Researcher: The target is a bacterial ArsR/SmtB family metalloregulator transcription factor: MEPGCDRRDHGRDLQEFGVRERSFHRAARMLHAAGDEARLRLLVRLSEGERCVTDLAAGSDERMSTVSQRLKVLKGEGLVTGRREGKHVYYTLADRHVYDVILSILAHADEQDSSGKDG

The starting minibinder is: SRMRRLAEEIMREAEKGPEDEEGIERILKERSRDLSAEEAEELLEYLKEFIKEYAKRLKDPEPARVVHWTVAQYMMRAIIRKRRAQ

A model of the two together, with the target as the first chain:
């Protein structure tokens, strides 16, 4: 039992939720990476299933190297995974958790914009 | 079209039956096994349309999200494999 608060008392809320500090830091980085509009567009495209870089680049006027760099950022933060099949690398969302987050935030944003058209 | 009707049938099975990935994958595998890559692509587009309509009827988005996730993951992988098999 601690006799009083120590210097890092703001981390106590995370421990009560069962979330380690390292996991919280990682989650913040994931959200930061997903918050870029261009990277978010890629995540949305990947919510429709796996695709290679060529397919992802064909949906825009951007160079394949630029799309590839964005995918590397997303992969580095654990938002997407790649697999090699033949001469192509196919990307997909890392798991259903990432999928759910992407779809939930988009649905919520759409409700904010469409509040008068909920039917 | 034949693929639109097939998508409708798949969605009826998915809506009334399993809400887990395994059950939905089983339906997709059985119904798409003999399709060409082009037919599977057409089927996927109709499935996405029906999933959007299904989602509109729900208060809780979870069932539609399970179906959408599973359809997207399974069908895109299946299409890629069919294209490579010629």
């Amino acid at each position: 039992m601690e006799p009083g608060c120590d210097r890092r008392d703001h981390g106590r809320d995370l421990q009560e939720f069962g979330v380690r500090e390292r996991s919280f830091h990682r989650a913040a980085r994931m959200l930061h990476a997903a918050g870029d509009e261009a990277r978010l567009r890629l995540l949305v495209r990947l919510s429709e299933g796996e695709r290679c870089v060529t397919d992802l680049a064909a949906g825009s006027d951007e160079r394949m190297s630029t799309v590839s760099q964005r995918l590397k950022v997303l992969k580095g933060e654990g938002l997407v995974t790649g697999r090699r099949e033949g001469k192509h690398v196919y990307y997909t969302l890392a798991d259903r958790h990432v999928y759910d987050v992407i779809l939930s935030i988009l649905a919520h944003a759409d409700e904010q914009d469409s509040s008068g058209k909920d039917g | 079209s034949r693929m639109r009707r097939l998508a409708e049938e798949i969605m009826r099975e998915a809506e009334k039956g399993p809400e887990d990935e395994e059950g939905i994958e089983r339906i997709l595998k059985e119904r798409s096994r003999d399709l060409s890559a082009e037919e599977a692509e057409e089927l996927l587009e109709y499935l996405k349309e029906f999933i959007k309509e299904y989602a509109k009827r729900l208060k809780d988005p979870e069932p539609a999200r399970v179906v959408h996730w599973t359809v997207a993951q399974y069908m895109m992988r299946a299409i890629i494999r069919k294209r490579r098999a010629q």

All structures, gains, losses and ties here are computed estimates, not measurements.

Is E62→D + R65→K + V66→A in the binder a favourable change?

Modeller: No, it is predicted to be very unfavourable, with no reliable placement on the target. Originally, E62 forms a salt bridge with target R96, V66 grazes that arginine, and R65 lies against target Y99 and hydrogen-bonds to S104. Shorter side chains may not reach, but no single swap can be blamed.

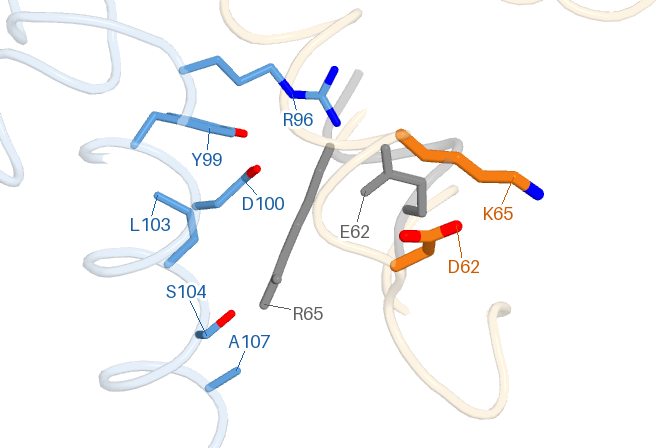
R65→K and E62→D overlaid on the earlier pose near target R96, Y99 and S104, with old side chains gray, new ones orange and target residues blue. These views use one predicted model apiece and draw its polar contacts as dashes; the text counts only contacts that most of the models share.

Researcher: Does E21→R + R65→W + R84→E strengthen binding?

Modeller: No, predicted binding is far weaker, and the pose is uncertain. Tryptophan replaces R65's charged, hydrogen-bonding tip with a bulky ring. The two charge reversals could also repel: position 21 is near target R96, and R84 normally pairs with target E85.

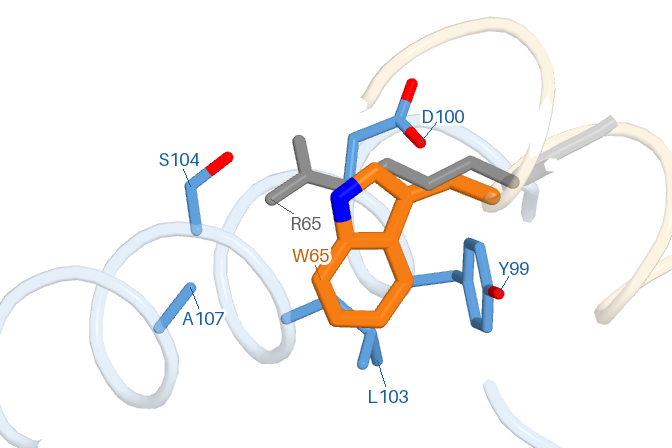
R65→W overlaid on the earlier pose near target Y99 and S104.

Researcher: Does R65→K + Q73→V + R77→D hurt or help?

Modeller: It hurts badly in the prediction, leaving no dependable pose. Valine cannot make Q73's hydrogen bond to target T92, and aspartate cannot replace R77's salt bridge to target E50. Lysine's share of the loss is unclear.

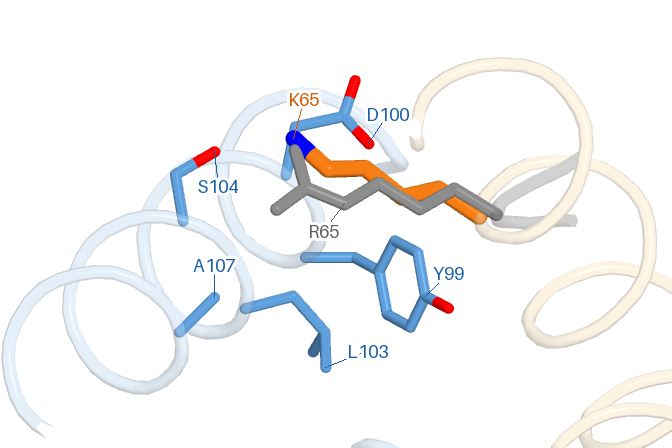
R65→K overlaid on the earlier pose near target Y99 and S104.

Researcher: Is the effect of R65→E alone positive, negative or null?

Modeller: Strongly negative for predicted affinity, with no settled pose. Glutamate is probably too short to mimic arginine along target Y99 and S104, and it brings negative charge near target D100.

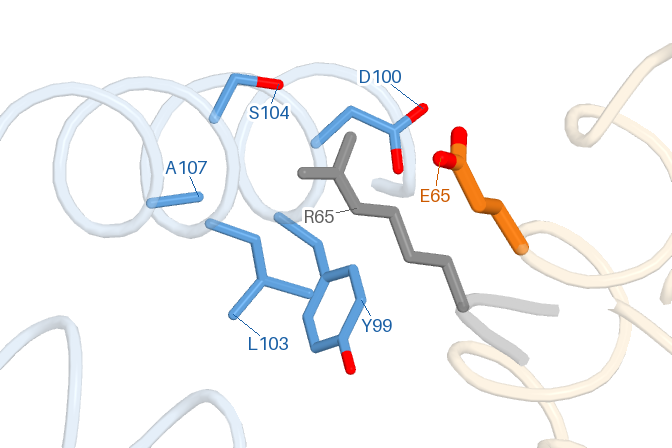
R65→E beside target Y99, D100 and S104.

Researcher: Which way does E62→F + R77→K + R84→N shift affinity?

Modeller: Neither way; predicted affinity is about unchanged. F62 rests against target R96, K77 stays against target R83, and N84 only brushes target E85. All three original salt bridges disappear, so they seem dispensable in this combination. Removing E62 may also relieve repulsion from target D100. The starting design stays the best design so far.

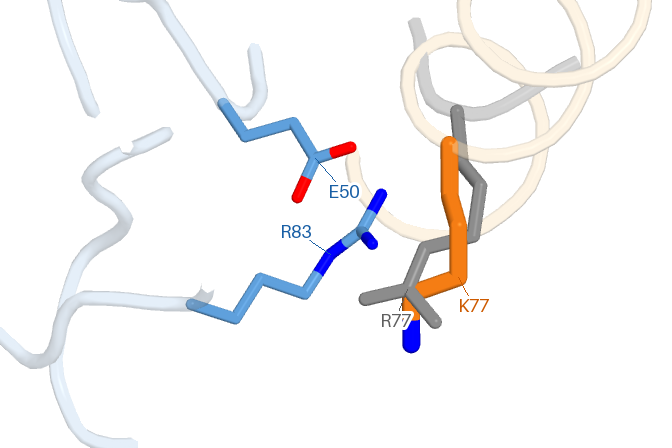
R77→K beside target E50 and R83.

Researcher: Is Q73→M + R77→Y + R84→S favourable?

Modeller: No, it is computed to be far worse, without a trustworthy pose. These side chains cannot reproduce the salt bridges to target E50 and E85, and methionine lacks the amide that bonds to target T92. Since the previous variant tolerates losing those bridges, the hydrogen bond or tyrosine's bulk may matter more.

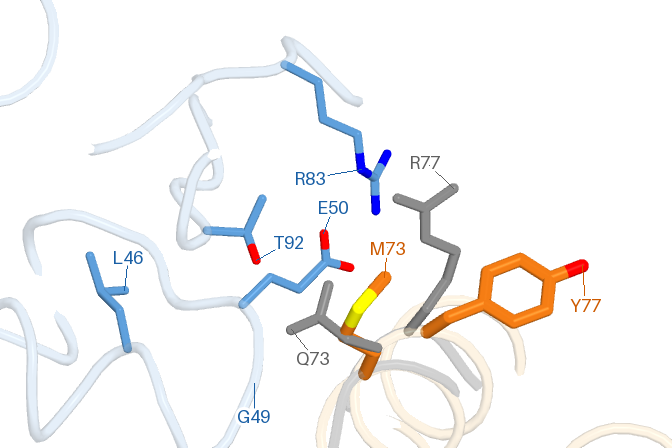
R77→Y and Q73→M overlaid on the earlier pose near target E50, R83 and T92.

Researcher: Does R77→E by itself strengthen binding?

Modeller: No, modelled binding weakens sharply and placement becomes unreliable. An acid replaces the partner of target E50. Repulsion there plausibly outweighs any attraction to target R83.

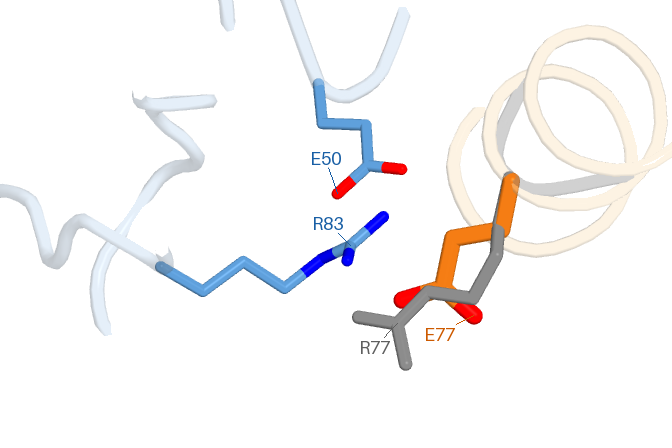
R77→E overlaid on the earlier pose near target E50 and R83.

Researcher: Does W69→A hurt or help?

Modeller: It is predicted to hurt greatly, and no convincing complex emerges. W69, on the binder's fourth helix, nestles against target L93, D95, R96 and Y99. A methyl group presumably leaves most of that surface uncovered.

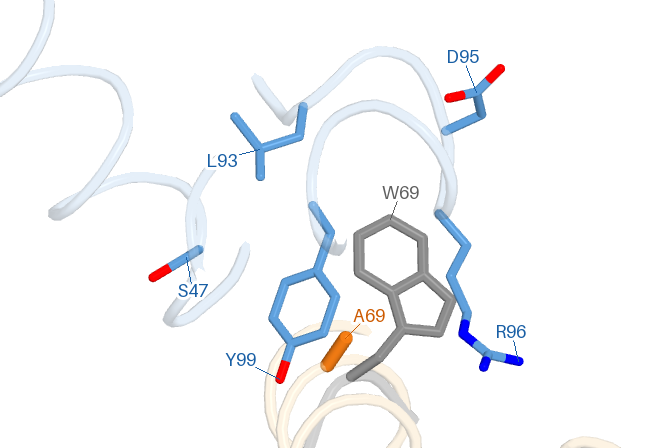
W69→A overlaid on the earlier pose near target L93, D95, R96 and Y99.

Researcher: What is the effect of R77→K + I80→P?

Modeller: Very negative, by prediction, with the pose in doubt. I80 normally lies against target E50 and Y90, and proline tends to disrupt helices. Lysine at 77 is tolerated in another combination, so proline is the likelier cause.

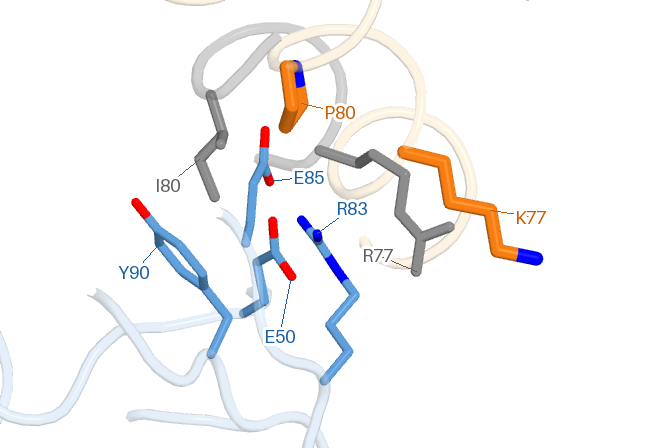
R77→K and I80→P beside target E50, R83 and Y90.

Researcher: Where does R65→E + H68→Y + R84→A move affinity?

Modeller: Steeply downward in the prediction, again without a firm pose. The swaps alter H68, which hydrogen-bonds to target Y99, and remove the partner of target E85. But R65→E is very damaging alone, so this says little about the other two.

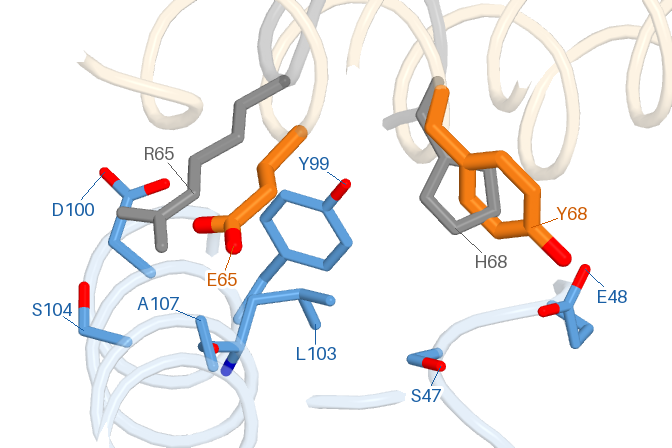
R65→E and H68→Y overlaid on the earlier pose near target E48, Y99 and S104.

Researcher: Is V66→Q + H68→W a favourable change?

Modeller: No, it is expected to be much worse, and its placement is unresolved. V66 only skims target R96, whereas H68 both touches and hydrogen-bonds to target Y99. Tryptophan may be too large there, though neither swap is isolated.

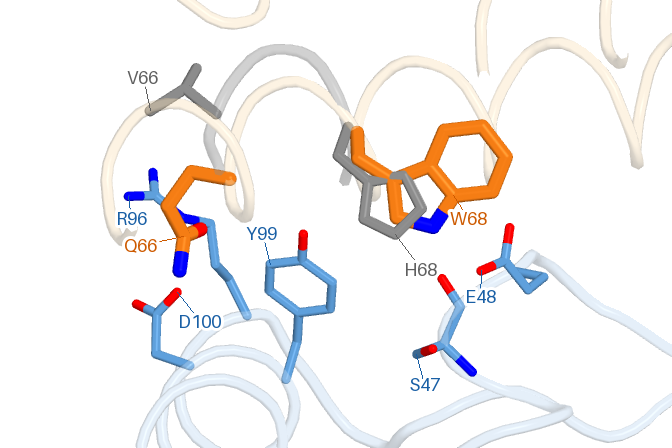
H68→W and V66→Q overlaid on the earlier pose near target E48, R96 and Y99.

Researcher: Does M76→S strengthen binding?

Modeller: Yes, predicted binding strengthens. Methionine touches target G49; serine keeps that contact, adds E50 and hydrogen-bonds to its backbone. A small hydroxyl seems to suit this loop, where glycine leaves the backbone accessible. Binder K48 also settles against target E48, while R77 loses contact with target R83. This becomes the best design so far.

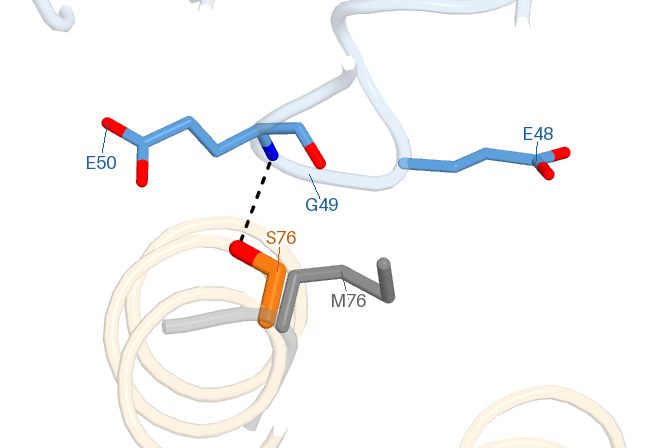
M76→S beside target E48, G49 and E50.

Researcher: On that design, does H68→V hurt or help?

Modeller: It hurts predicted binding severely. Valine still touches target Y99 but cannot hydrogen-bond to it. Binder R65 also loses contact with target Y99 and L103, and K48 fits less closely against target E48, suggesting that histidine helps seat its neighbours.

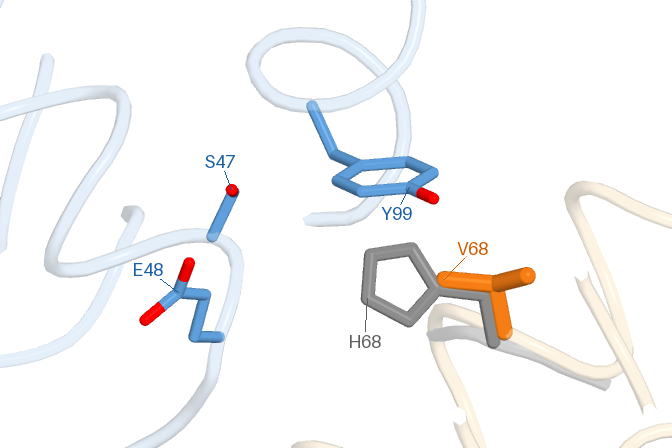
H68→V beside target S47, E48 and Y99.

Researcher: Is K48→H + A72→S + R84→H positive, negative or null?

Modeller: Positive for computed affinity. Binder H48, on the third helix, and S72 keep their positions' contacts with target E48, and H84 still meets target E85. Two salt bridges go, but so does K48's proximity to the positively charged target R51. That relief may help, though no swap can take individual credit. All three join S76 in the best design so far.

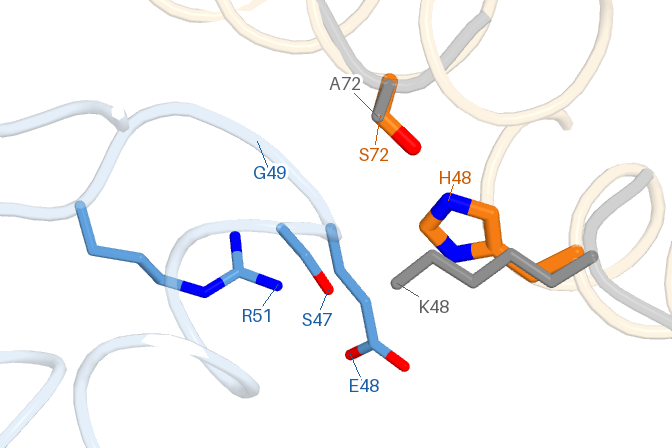
A72→S and K48→H beside target E48, G49 and R51.

Researcher: In which direction does I80→P alone shift affinity?

Modeller: Far downward, as modelled. Isoleucine here touches target E85 and Y90, while proline keeps only Y90. Binder R77 loses its salt bridge to target E50, and H84 leaves target E85, consistent with a distorted helix end.

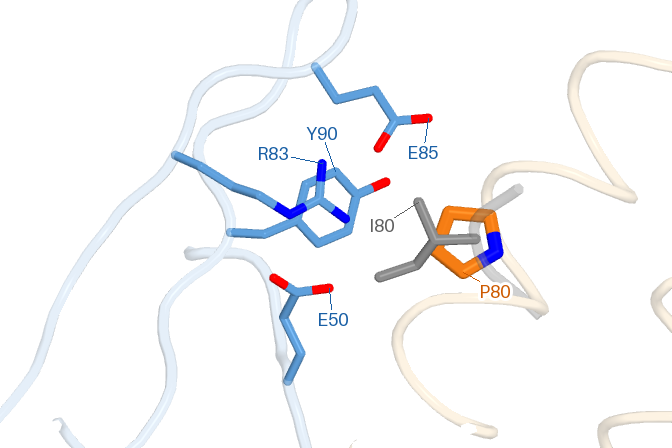
I80→P beside target E50, E85 and Y90.

Researcher: Is S72→K + R81→D + H84→Q favourable?

Modeller: No, the prediction is far worse. K72 gains a salt bridge to target E48, D81 gains one to target R83 while sitting near the acidic E85, and Q84 keeps touching E85. Yet binder H48 loses target E48, and R65 loses target Y99 and L103. The long lysine may push the binder out of position, but the cause is not isolated.

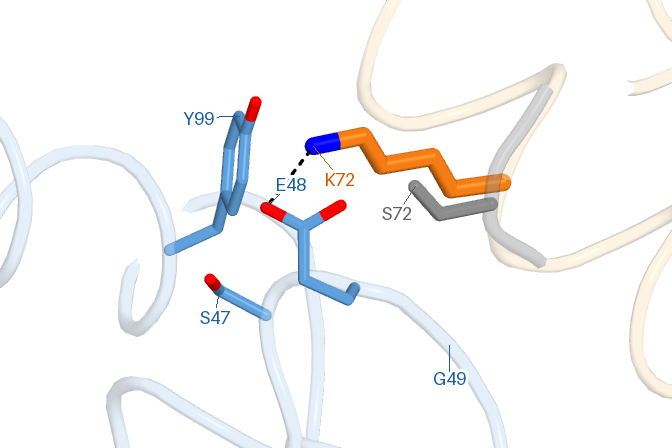
S72→K beside target S47, E48, G49 and Y99.

Researcher: Does V66→H + R81→A strengthen binding?

Modeller: Yes, binding is predicted to strengthen. Before and after, position 66 only grazes target R96, and position 81 target E85. Binder I80 even loses its contact with E85, so the contacts do not explain the gain. Both swaps carry into the best design so far.

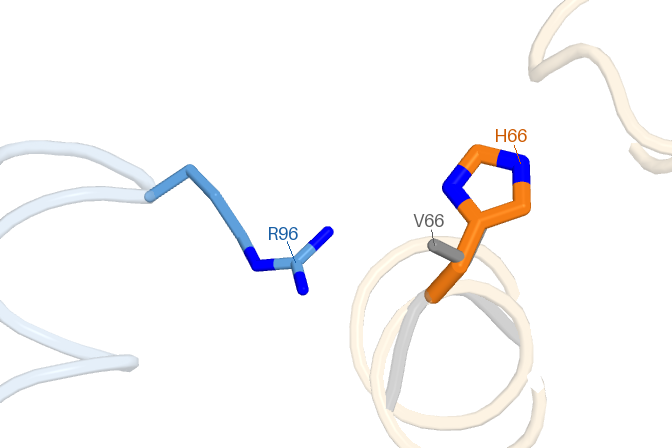
V66→H beside target R96.

Researcher: Does W69→Y hurt or help?

Modeller: It hurts predicted binding. Tyrosine keeps target D95, R96 and Y99 and adds a hydrogen bond to the R96 backbone, but no longer reaches L93. Tryptophan's broader ring appears to be worth more than that bond, so W69 stays.

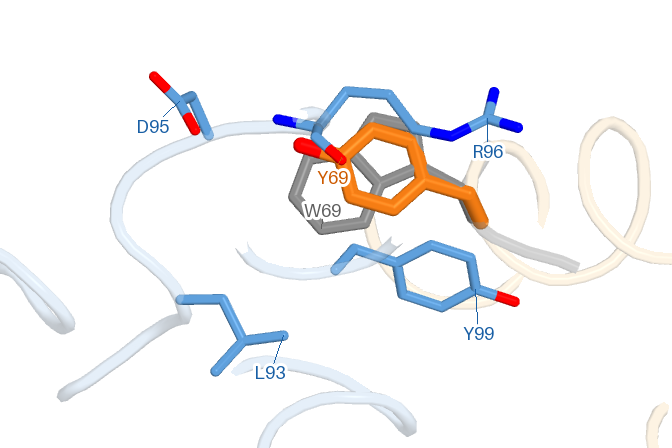
W69→Y beside target L93, D95, R96 and Y99.

Researcher: Which design is best overall?

Modeller: The one carrying K48→H + V66→H + A72→S + M76→S + R81→A + R84→H. It has a confidently modelled interface and is predicted to bind far better than the start: SRMRRLAEEIMREAEKGPEDEEGIERILKERSRDLSAEEAEELLEYLHEFIKEYAKRLKDPEPARHVHWTVSQYMSRAIIAKRHAQ

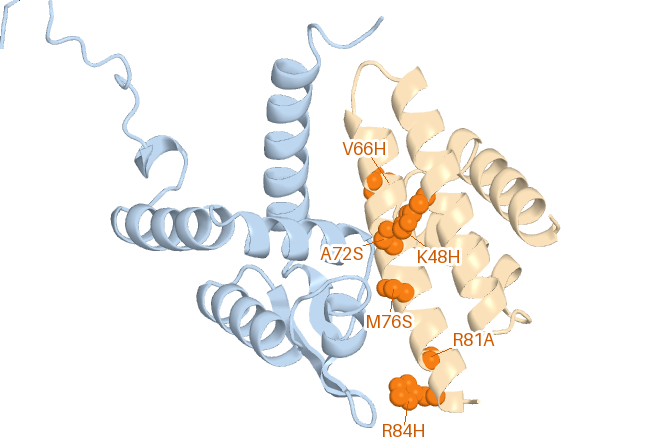
The whole final complex, with the target pale blue, the binder pale orange and side chains that differ from the start as orange spheres.

Researcher: What does this target want from a binder?

Modeller: The predictions favour a continuous fourth helix centred on R65, H68 and W69, all touching target Y99. Position 65 suits a long arginine reaching target S104, 68 a histidine that hydrogen-bonds to Y99, and 69 an aromatic broad enough to reach target L93.

Further along, they favour a small hydroxyl at 76 for the target E50 backbone, a positive side chain at 77, and isoleucine at 80 against target Y90. Q73 bonding to target T92 and a small residue at 72 look useful, though neither is varied alone. Positions 48, 62, 66, 81 and 84 tolerate change in some combinations.

The predictions argue against acids at 65 or 77, smaller side chains at 69, valine at 68 and proline at 80, and against adding salt bridges at the expense of the fit around target Y99.